A phenylalanine on one helix of archease, a protein from Euryarchaeota, lay in the middle of this binding site, where side chains from neighboring helices of an 83-residue minibinder met around its ring.

The target sequence: MKPFEYLEHTADIKFRSYGRTLEEVFSNAAKALFNSMIDLNDIDIELEEEIVVEGGDLEFLLYNWLSELFYIFDAKRMLFSEFDVNVRDKDEGYSLRGNARGEEIKEKHIFNTGIKAVTLHDIFVRSDSGDGYICQVVLDV

The starting binder: MSEKERLIRKLSEKSGLPEEDVAYLMSEYLRRLESGISLYEAIDEVVEDFHERHPDVSKFTLYRVLAHDAVQKFIKRELAAAQ

A model of the two together, with the target as the first chain:
């Protein structure tokens, strides 16, 4: 018998985003991703990246949207604070064309949290009574 | 070269993983789906199991391989063929 034990606990970030349209909720999810790492107000607009992703359902589409943004942040050292999203139905799922606006990482940028991955854990996209949408995402830290 | 082999090569180049690791991830994902585990749970299990054995490979890389639309489309066809 041991005198004590530590329970496994992750400090993962779970957020929900809301919007009147699917495009709005996906844009707000992208804002939540970057705001989890740094204050969005500290990201100036100097450049733009175009993103095109596909998904077989809305949850995979949302995942592929956010993970491509995070990849660009990690690989190109870019931060984004403004997002335009267009989602189109396809025969076998969805496509998304997005534009992300921000700047390269600079010495002025103060990071609050390091994100290891965007995950599919507990992910959902749902209609929120009538005209609105909700999504939920878990970030691994 | 087969469609599967071309997909594995593409994902290997994109992810930086060896082709054998990409093939392994896809095989383990398919196996769990064939046993009745849901799409999202199966990805979580494969990612966690692989990362535990290979902690130098980020979970982010593993999620992106399995969630890639081409992988999902290929796996969907394989599941249908197994019926």
């Amino acid at each position: 018998m041991k005198p004590f034990e530590y329970l496994e606990h992750t400090a993962d970030i779970k957020f929900r985003s809301y919007g009147r349209t699917l495009e709005e909720v996906f844009s707000n999810a992208a804002k939540a991703l970057f705001n989890s790492m740094i204050d969005l107000n500290d990201i100036d607009i100097e450049l733009e990246e175009e993103i095109v992703v596909e998904g077989g359902d809305l949850e995979f589409l949302l995942y592929n949207w956010l993970s491509e943004l995070f990849y660009i942040f990690d690989a190109k050292r870019m931060l984004f604070s403004e997002f335009d999203v267009n989602v189109r139905d396809k025969d076998e799922g969805y496509s998304l064309r997005g534009n992300a606006r921000g700047e390269e990482i600079k010495e002025k940028h103060i990071f609050n949290t390091g994100i290891k991955a965007v995950t599919l854990h507990d992910i959902f996209v749902r209609s929120d009574s009538g005209d609105g949408y909700i999504c939920q995402v878990v970030l691994d830290v | 070269m087969s469609e599967k082999e071309r997909l594995i090569r593409k994902l290997s180049e994109k992810s930086g993983l060896p082709e054998e690791d990409v093939a392994y991830l896809m095989s383990e994902y398919l196996r769990r789906l064939e046993s009745g585990i849901s799409l999202y749970e199966a990805i979580d299990e494969v990612v966690e199991d692989f990362h535990e054995r290979h902690p130098d490979v980020s979970k982010f890389t593993l999620y992106r391989v399995l969630a890639h639309d081409a992988v999902q489309k290929f796996i969907k066809r394989e599941l249908a063929a197994a019926q």

That ring, the target's Phe60, formed a hydrophobic patch with its Tyr63 and Leu120, bordered by the acidic Glu54, Asp57, Glu59 and Glu68. The binder covered the site with helices 3, 4 and 5. All structures here were modeled and all effects on binding estimated from them, with no experimental test. Each candidate was built on, and compared with, the best design so far, called the working design.

Changing aspartate 44 to asparagine, in helix 3, greatly improved predicted binding. The aspartate had rested against the target's His121 and hydrogen-bonded to it. Asparagine did the same and also reached Leu120, a hydrophobic neighbor that may suit a neutral amide better than a charge. This became the working design.

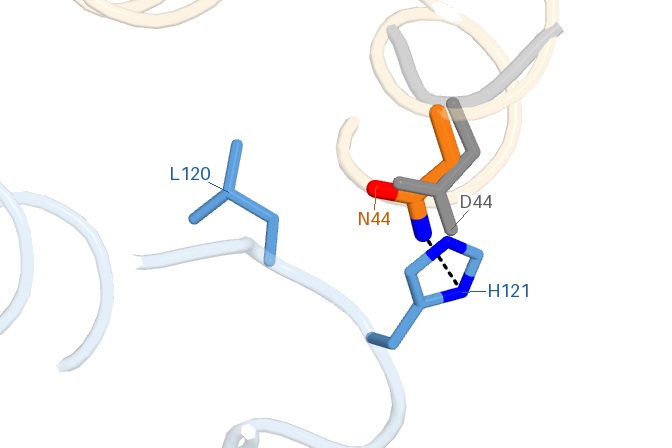
Aspartate 44 (gray) to asparagine (orange), with the target's Leu120 and His121 in blue. These views use one predicted model apiece and draw its polar contacts as dashes; the text counts only contacts that most of the models share.

In helix 4, arginine 64 to leucine sharply reduced predicted binding. Arginine had hydrogen-bonded to the target's Ser67, formed a salt bridge with Glu68 and lain against Tyr71. Leucine can offer only hydrophobic contact, which may be why this candidate could not be placed reliably on the target.

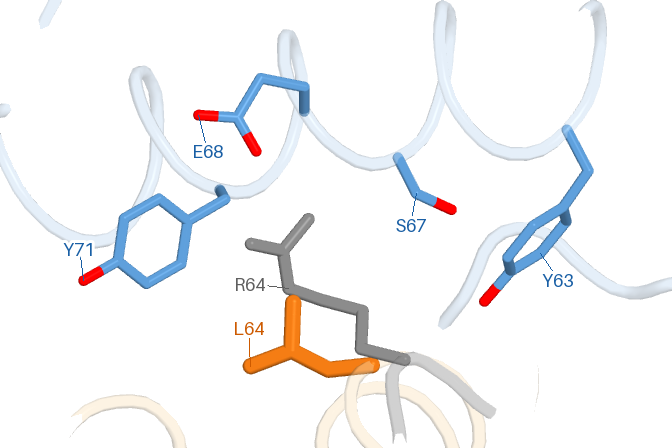
Arginine 64 to leucine, near the target's Ser67, Glu68 and Tyr71.

Alanine 67 to proline, also in helix 4, left predicted binding essentially unchanged. Proline kept alanine's contacts with the target's Phe60 and Tyr63 and its backbone hydrogen bond to Asn64. Neighboring contacts shifted without evident benefit, and alanine stayed.

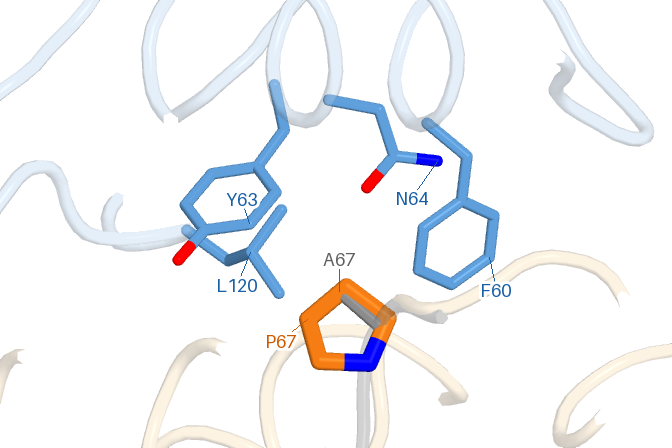
Alanine 67 to proline, beside the target's Phe60, Tyr63 and Asn64.

A candidate taking the binder's phenylalanine 60 to glutamine was predicted to bind more tightly. The helix 4 ring had touched the target's Ser67, Phe70, Tyr71 and Ala117, whereas glutamine retained only Phe70. Those losses do not explain the gain, though an amide may suit the nearby polar backbone. Gln60 joined Asn44 in the working design.

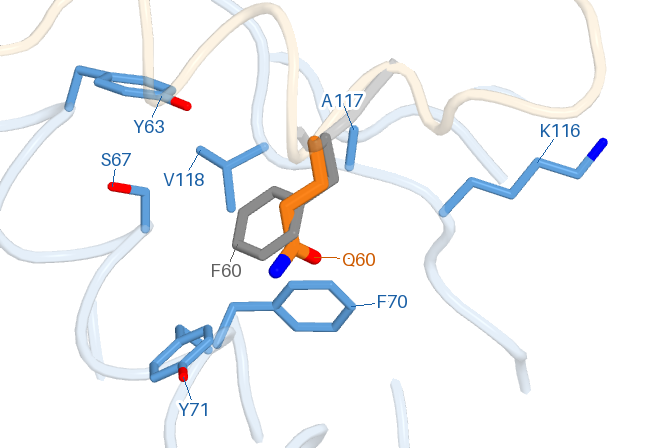
Phenylalanine 60 to glutamine, among the target's Ser67, Phe70, Tyr71 and Ala117.

Switching the binder's tyrosine 63 to phenylalanine was predicted to diminish binding greatly. Both rings reached from helix 4 to the target's Tyr63, Thr119 and Leu120, although the binder's Asn44 now lost touch with Leu120. The hydroxyl seemed to matter, but the contacts did not show why it mattered so much.

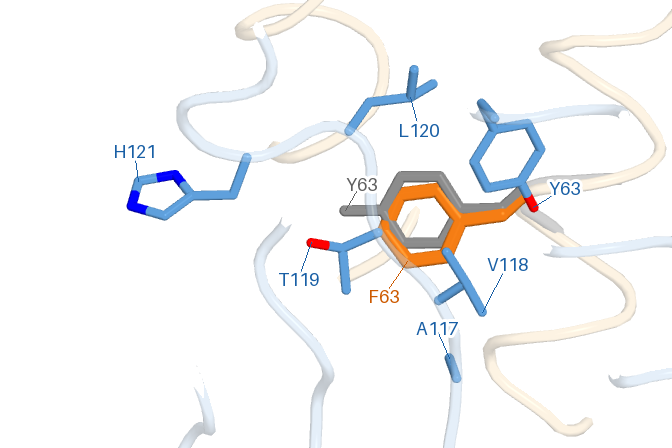
Tyrosine 63 to phenylalanine, with the target's Tyr63, Thr119 and Leu120.

Asparagine 44 to arginine scored far below the working design. In that design, Asn44 hydrogen-bonded to the backbone of the target's Leu120 and His121, as well as to the histidine side chain. Arginine merely grazed His121 and was probably too long to fit against this loop.

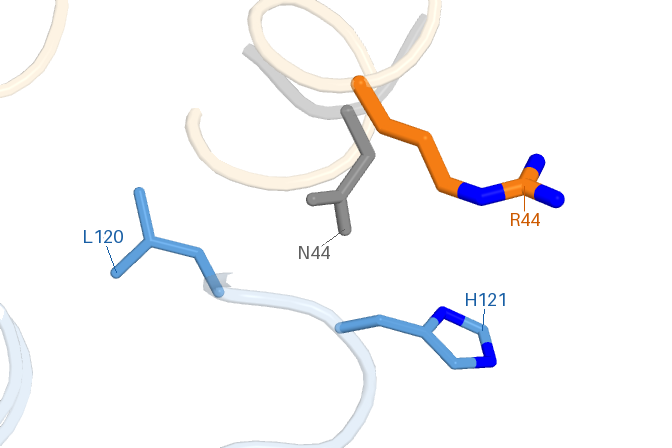
Asparagine 44 to arginine, beside the target's Leu120 and His121.

With asparagine 44 to leucine, predicted binding was also much reduced. Leucine still leaned on the target's His121, but its side chain could make no hydrogen bonds. Since the two residues are similar in size, the loss suggests that this loop called for polar partners as well as a compact shape.

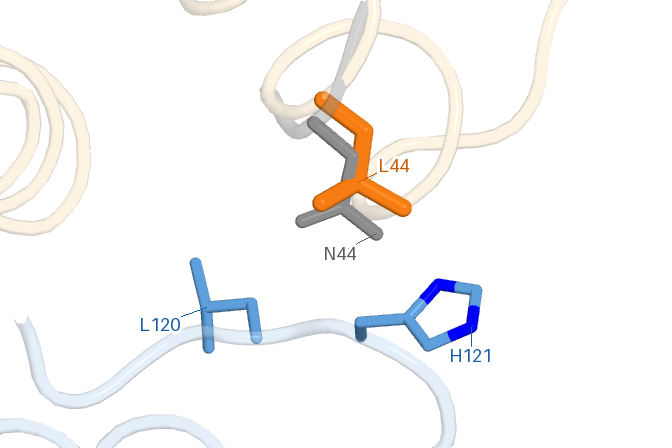
Asparagine 44 to leucine, next to the target's Leu120 and His121.

The next candidate combined isoleucine 43 to tyrosine with glutamine 60 to methionine and was predicted to bind far more weakly. Ile43, in helix 3, had nestled against the target's Phe60 and Leu120, while Gln60 had touched Phe70. No dependable model of the complex emerged. Tyrosine may have crowded the patch, but neither substitution was tried alone.

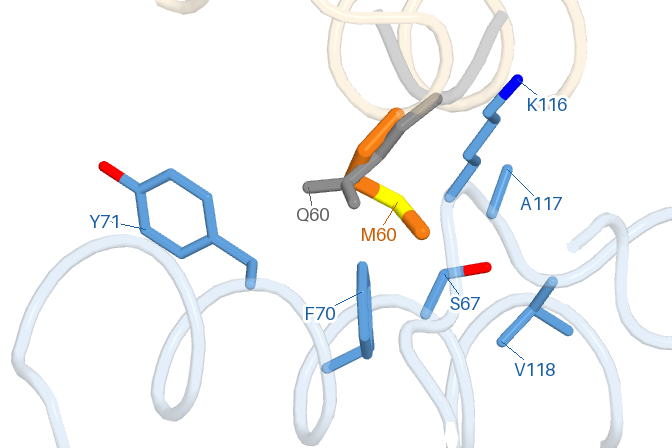
Glutamine 60 to methionine, near the target's Ser67, Phe70 and Val118.

Alanine 67 to arginine together with glutamine 72 to arginine greatly reduced predicted binding. Both original residues, in helices 4 and 5 respectively, had bordered the target's Phe60, and the new binder's placement was uncertain. Long, charged side chains plausibly fit poorly around that ring, though either substitution could have been responsible.

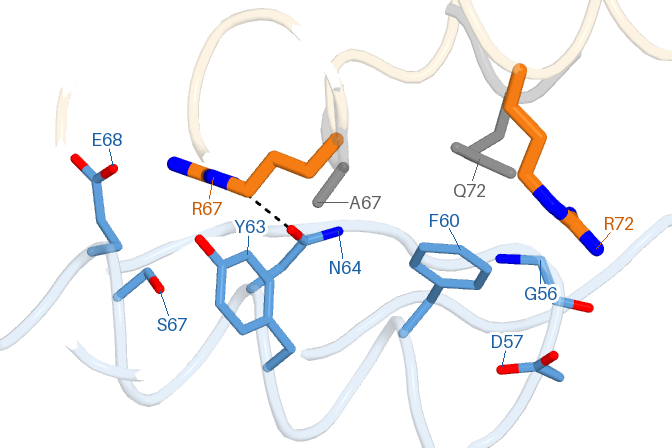
Alanine 67 and glutamine 72 each to arginine, around the target's Phe60, Tyr63 and Asn64.

In helix 5, aspartate 69 to leucine scored far below the working design. The aspartate had sat against the target's Glu54, so removing a like charge might have seemed helpful. Yet the candidate found no convincing position on the target, perhaps because a bulky hydrophobic group was ill suited to this polar edge.

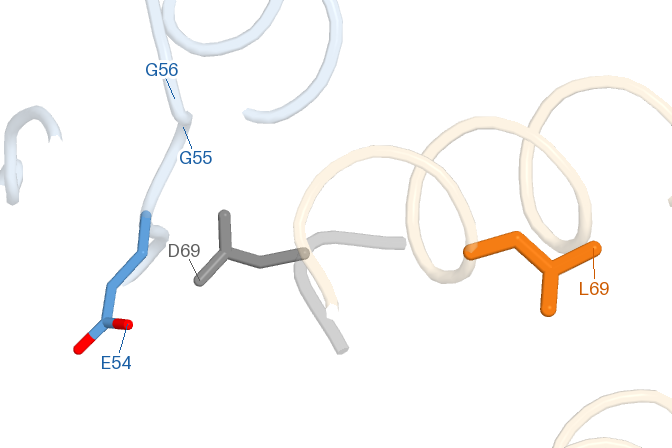
Aspartate 69 to leucine, overlaid on the earlier design's pose near the target's Glu54, Gly55 and Gly56.

Arginine 64 to glutamate was predicted to diminish binding severely. The salt bridge to the target's Glu68 and the hydrogen bond to the Ser67 backbone disappeared, leaving only glancing contact with its Tyr63, Ser67 and Tyr71. Repulsion from Glu68 may have added to the cost of losing arginine.

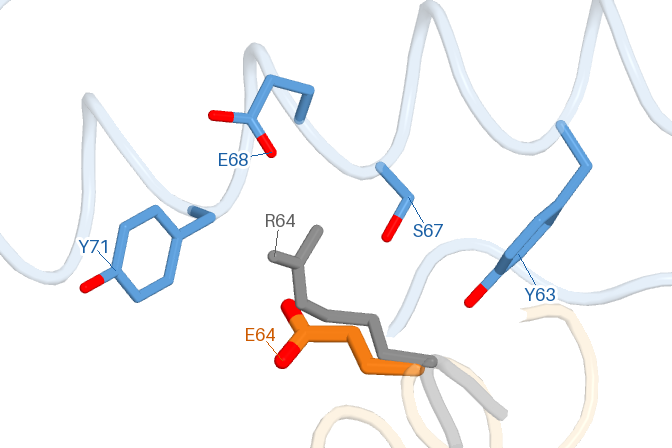
Arginine 64 to glutamate, with the target's Ser67, Glu68 and Tyr71.

For tyrosine 29 to arginine, in helix 2, predicted binding was much reduced. Either side chain only brushed the target's Phe60, while elsewhere the binder's Ala67 lost its backbone hydrogen bond to the target's Asn64. These contacts explain little, and the tyrosine may instead have supported the binder's own fold.

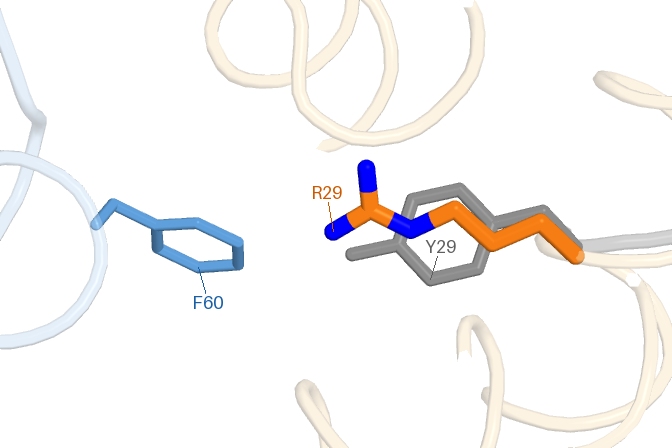
Tyrosine 29 to arginine, near the target's Phe60.

The candidate carrying alanine 67 to isoleucine was predicted to bind far more weakly. Isoleucine still met the target's Phe60 and Tyr63, but the backbone bond to Asn64 was gone, as was the salt bridge from the binder's Lys73 to the target's Glu54. A branched side chain may have pushed the surfaces apart where compact alanine and proline had fitted.

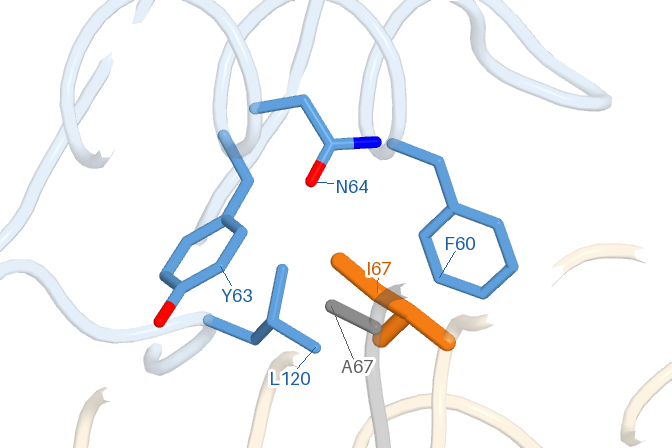
Alanine 67 to isoleucine, beside the target's Phe60, Tyr63 and Asn64.

Pairing alanine 67 to proline with glutamine 72 to methionine sharply reduced predicted binding. Both positions had touched the target's Phe60, and the new complex was too uncertain to interpret. Proline's earlier neutrality casts suspicion on methionine or the combination, although that comparison predated the binder's Gln60.

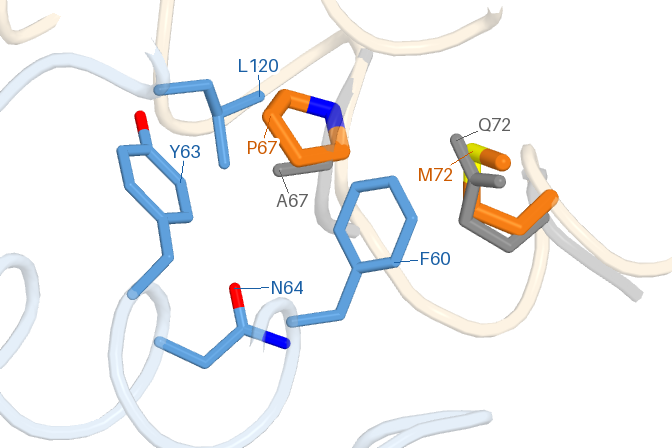
Alanine 67 to proline and glutamine 72 to methionine, around the target's Phe60 and Tyr63.

Arginine 64 to glutamine scored far below the working design. Glutamine only skimmed the target's Tyr63, Ser67 and Tyr71, without arginine's bonds to Ser67 and Glu68. With hydrophobic, acidic and neutral polar replacements all faring badly, the position appeared to depend on arginine's reach and positive charge.

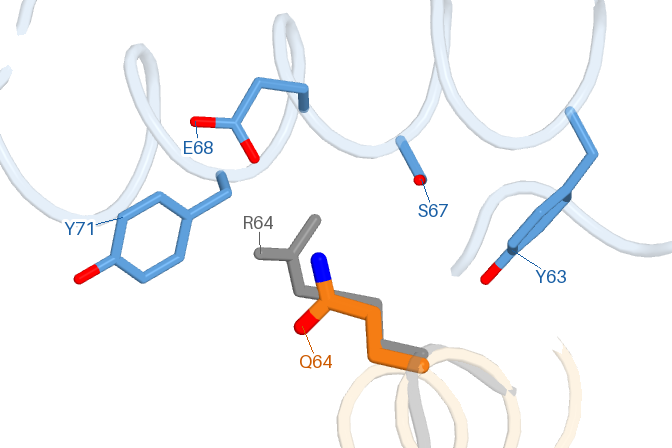
Arginine 64 to glutamine, near the target's Ser67, Glu68 and Tyr71.

Changing the binder's tyrosine 63 to methionine and lysine 76 to leucine reduced predicted binding. Methionine kept contact with the target's Tyr63, Thr119 and Leu120, while leucine, in helix 5, gave up a faint touch on Gly56. The binder's Asn44 and Tyr40 also lost hydrogen bonds to the target's His121 and Glu59, respectively. That loosening may have contributed, but it cannot be assigned to either substitution.

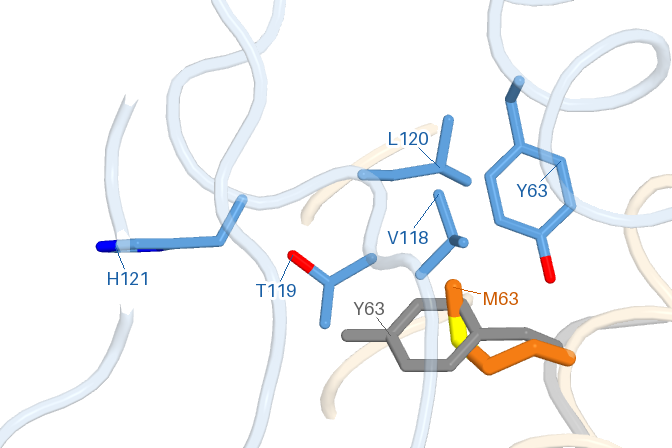
Tyrosine 63 to methionine, with the target's Tyr63, Thr119 and Leu120.

Predicted binding was about the same after changing aspartate 69 to alanine. Alanine removed the like charge beside the target's Glu54 but also most of the contact, so the effects may have canceled. This suggests that leucine's earlier penalty came from what it added, since the acid itself was dispensable. The working design kept Asp69.

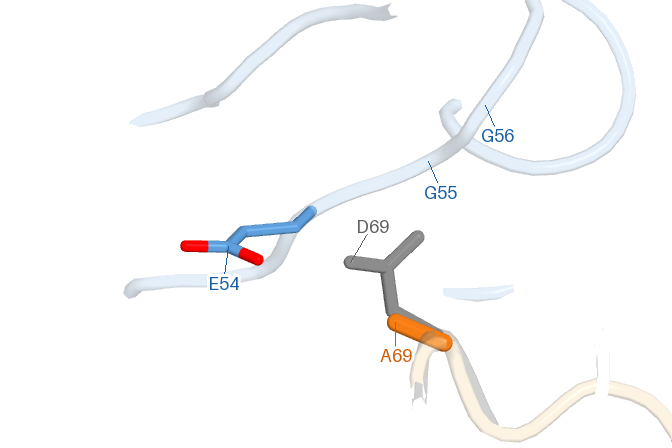
Aspartate 69 to alanine, beside the target's Glu54, Gly55 and Gly56.

Tyrosine 40 to lysine, combined with threonine 61 to valine, was predicted to boost binding. From helix 3, tyrosine had hydrogen-bonded to the target's Asp57 and Glu59. Lysine formed a salt bridge with Asp57 and lay along Glu59, Phe60 and Leu120. Position 61, in helix 4, had no consistent target contact before or after. The charge pairing is a plausible cause, though valine could have helped within the binder. Both substitutions were kept.

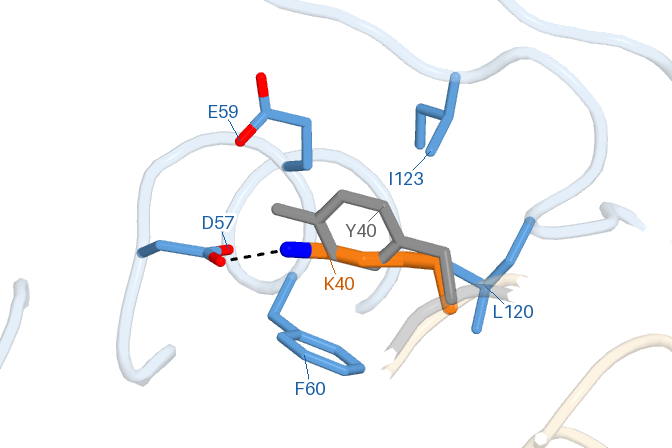
Tyrosine 40 to lysine, among the target's Asp57, Glu59, Phe60 and Leu120.

That candidate, carrying Lys40, Asn44, Gln60 and Val61, was the best overall. It had a confidently modeled interface and was predicted to bind far more tightly than the starting binder.

Its sequence: MSEKERLIRKLSEKSGLPEEDVAYLMSEYLRRLESGISLKEAINEVVEDFHERHPDVSKQVLYRVLAHDAVQKFIKRELAAAQ

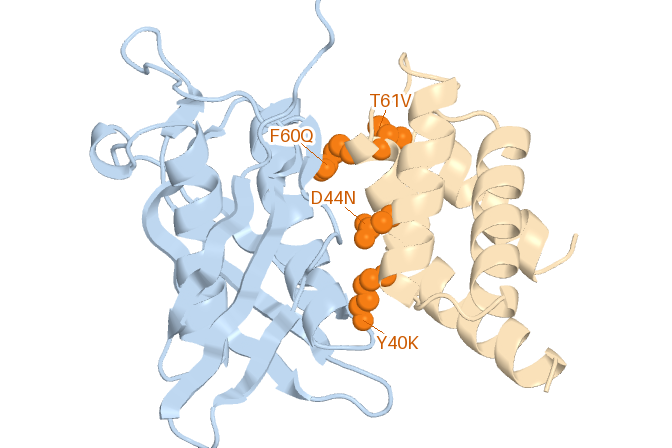
The final complex, with the target in pale blue, the binder in pale orange and side chains that differ from the start as orange spheres.

The predictions favored a binder that fitted closely around the target's Phe60, Tyr63 and Leu120. On the binder, that meant hydrophobic Leu39 and Ile43, tyrosine at 63, a compact residue at 67 and the original glutamine at 72. Neutral amides were preferred near the target's backbone: in the final model, the binder's Asn44 hydrogen-bonded to it at Leu120 and His121, and Gln60 at Ser67 and Val118.

Around the acidic rim, the favored design used positive side chains, with the binder's Arg64, Lys40, Lys59 and Lys73 meeting the target's Glu68, Asp57, Asp140 and Glu54, respectively. The predictions argued against replacing the binder's Arg64, removing the hydroxyl from its Tyr63, or placing arginine or leucine at 44, isoleucine at 67, leucine at 69 or arginine at 29.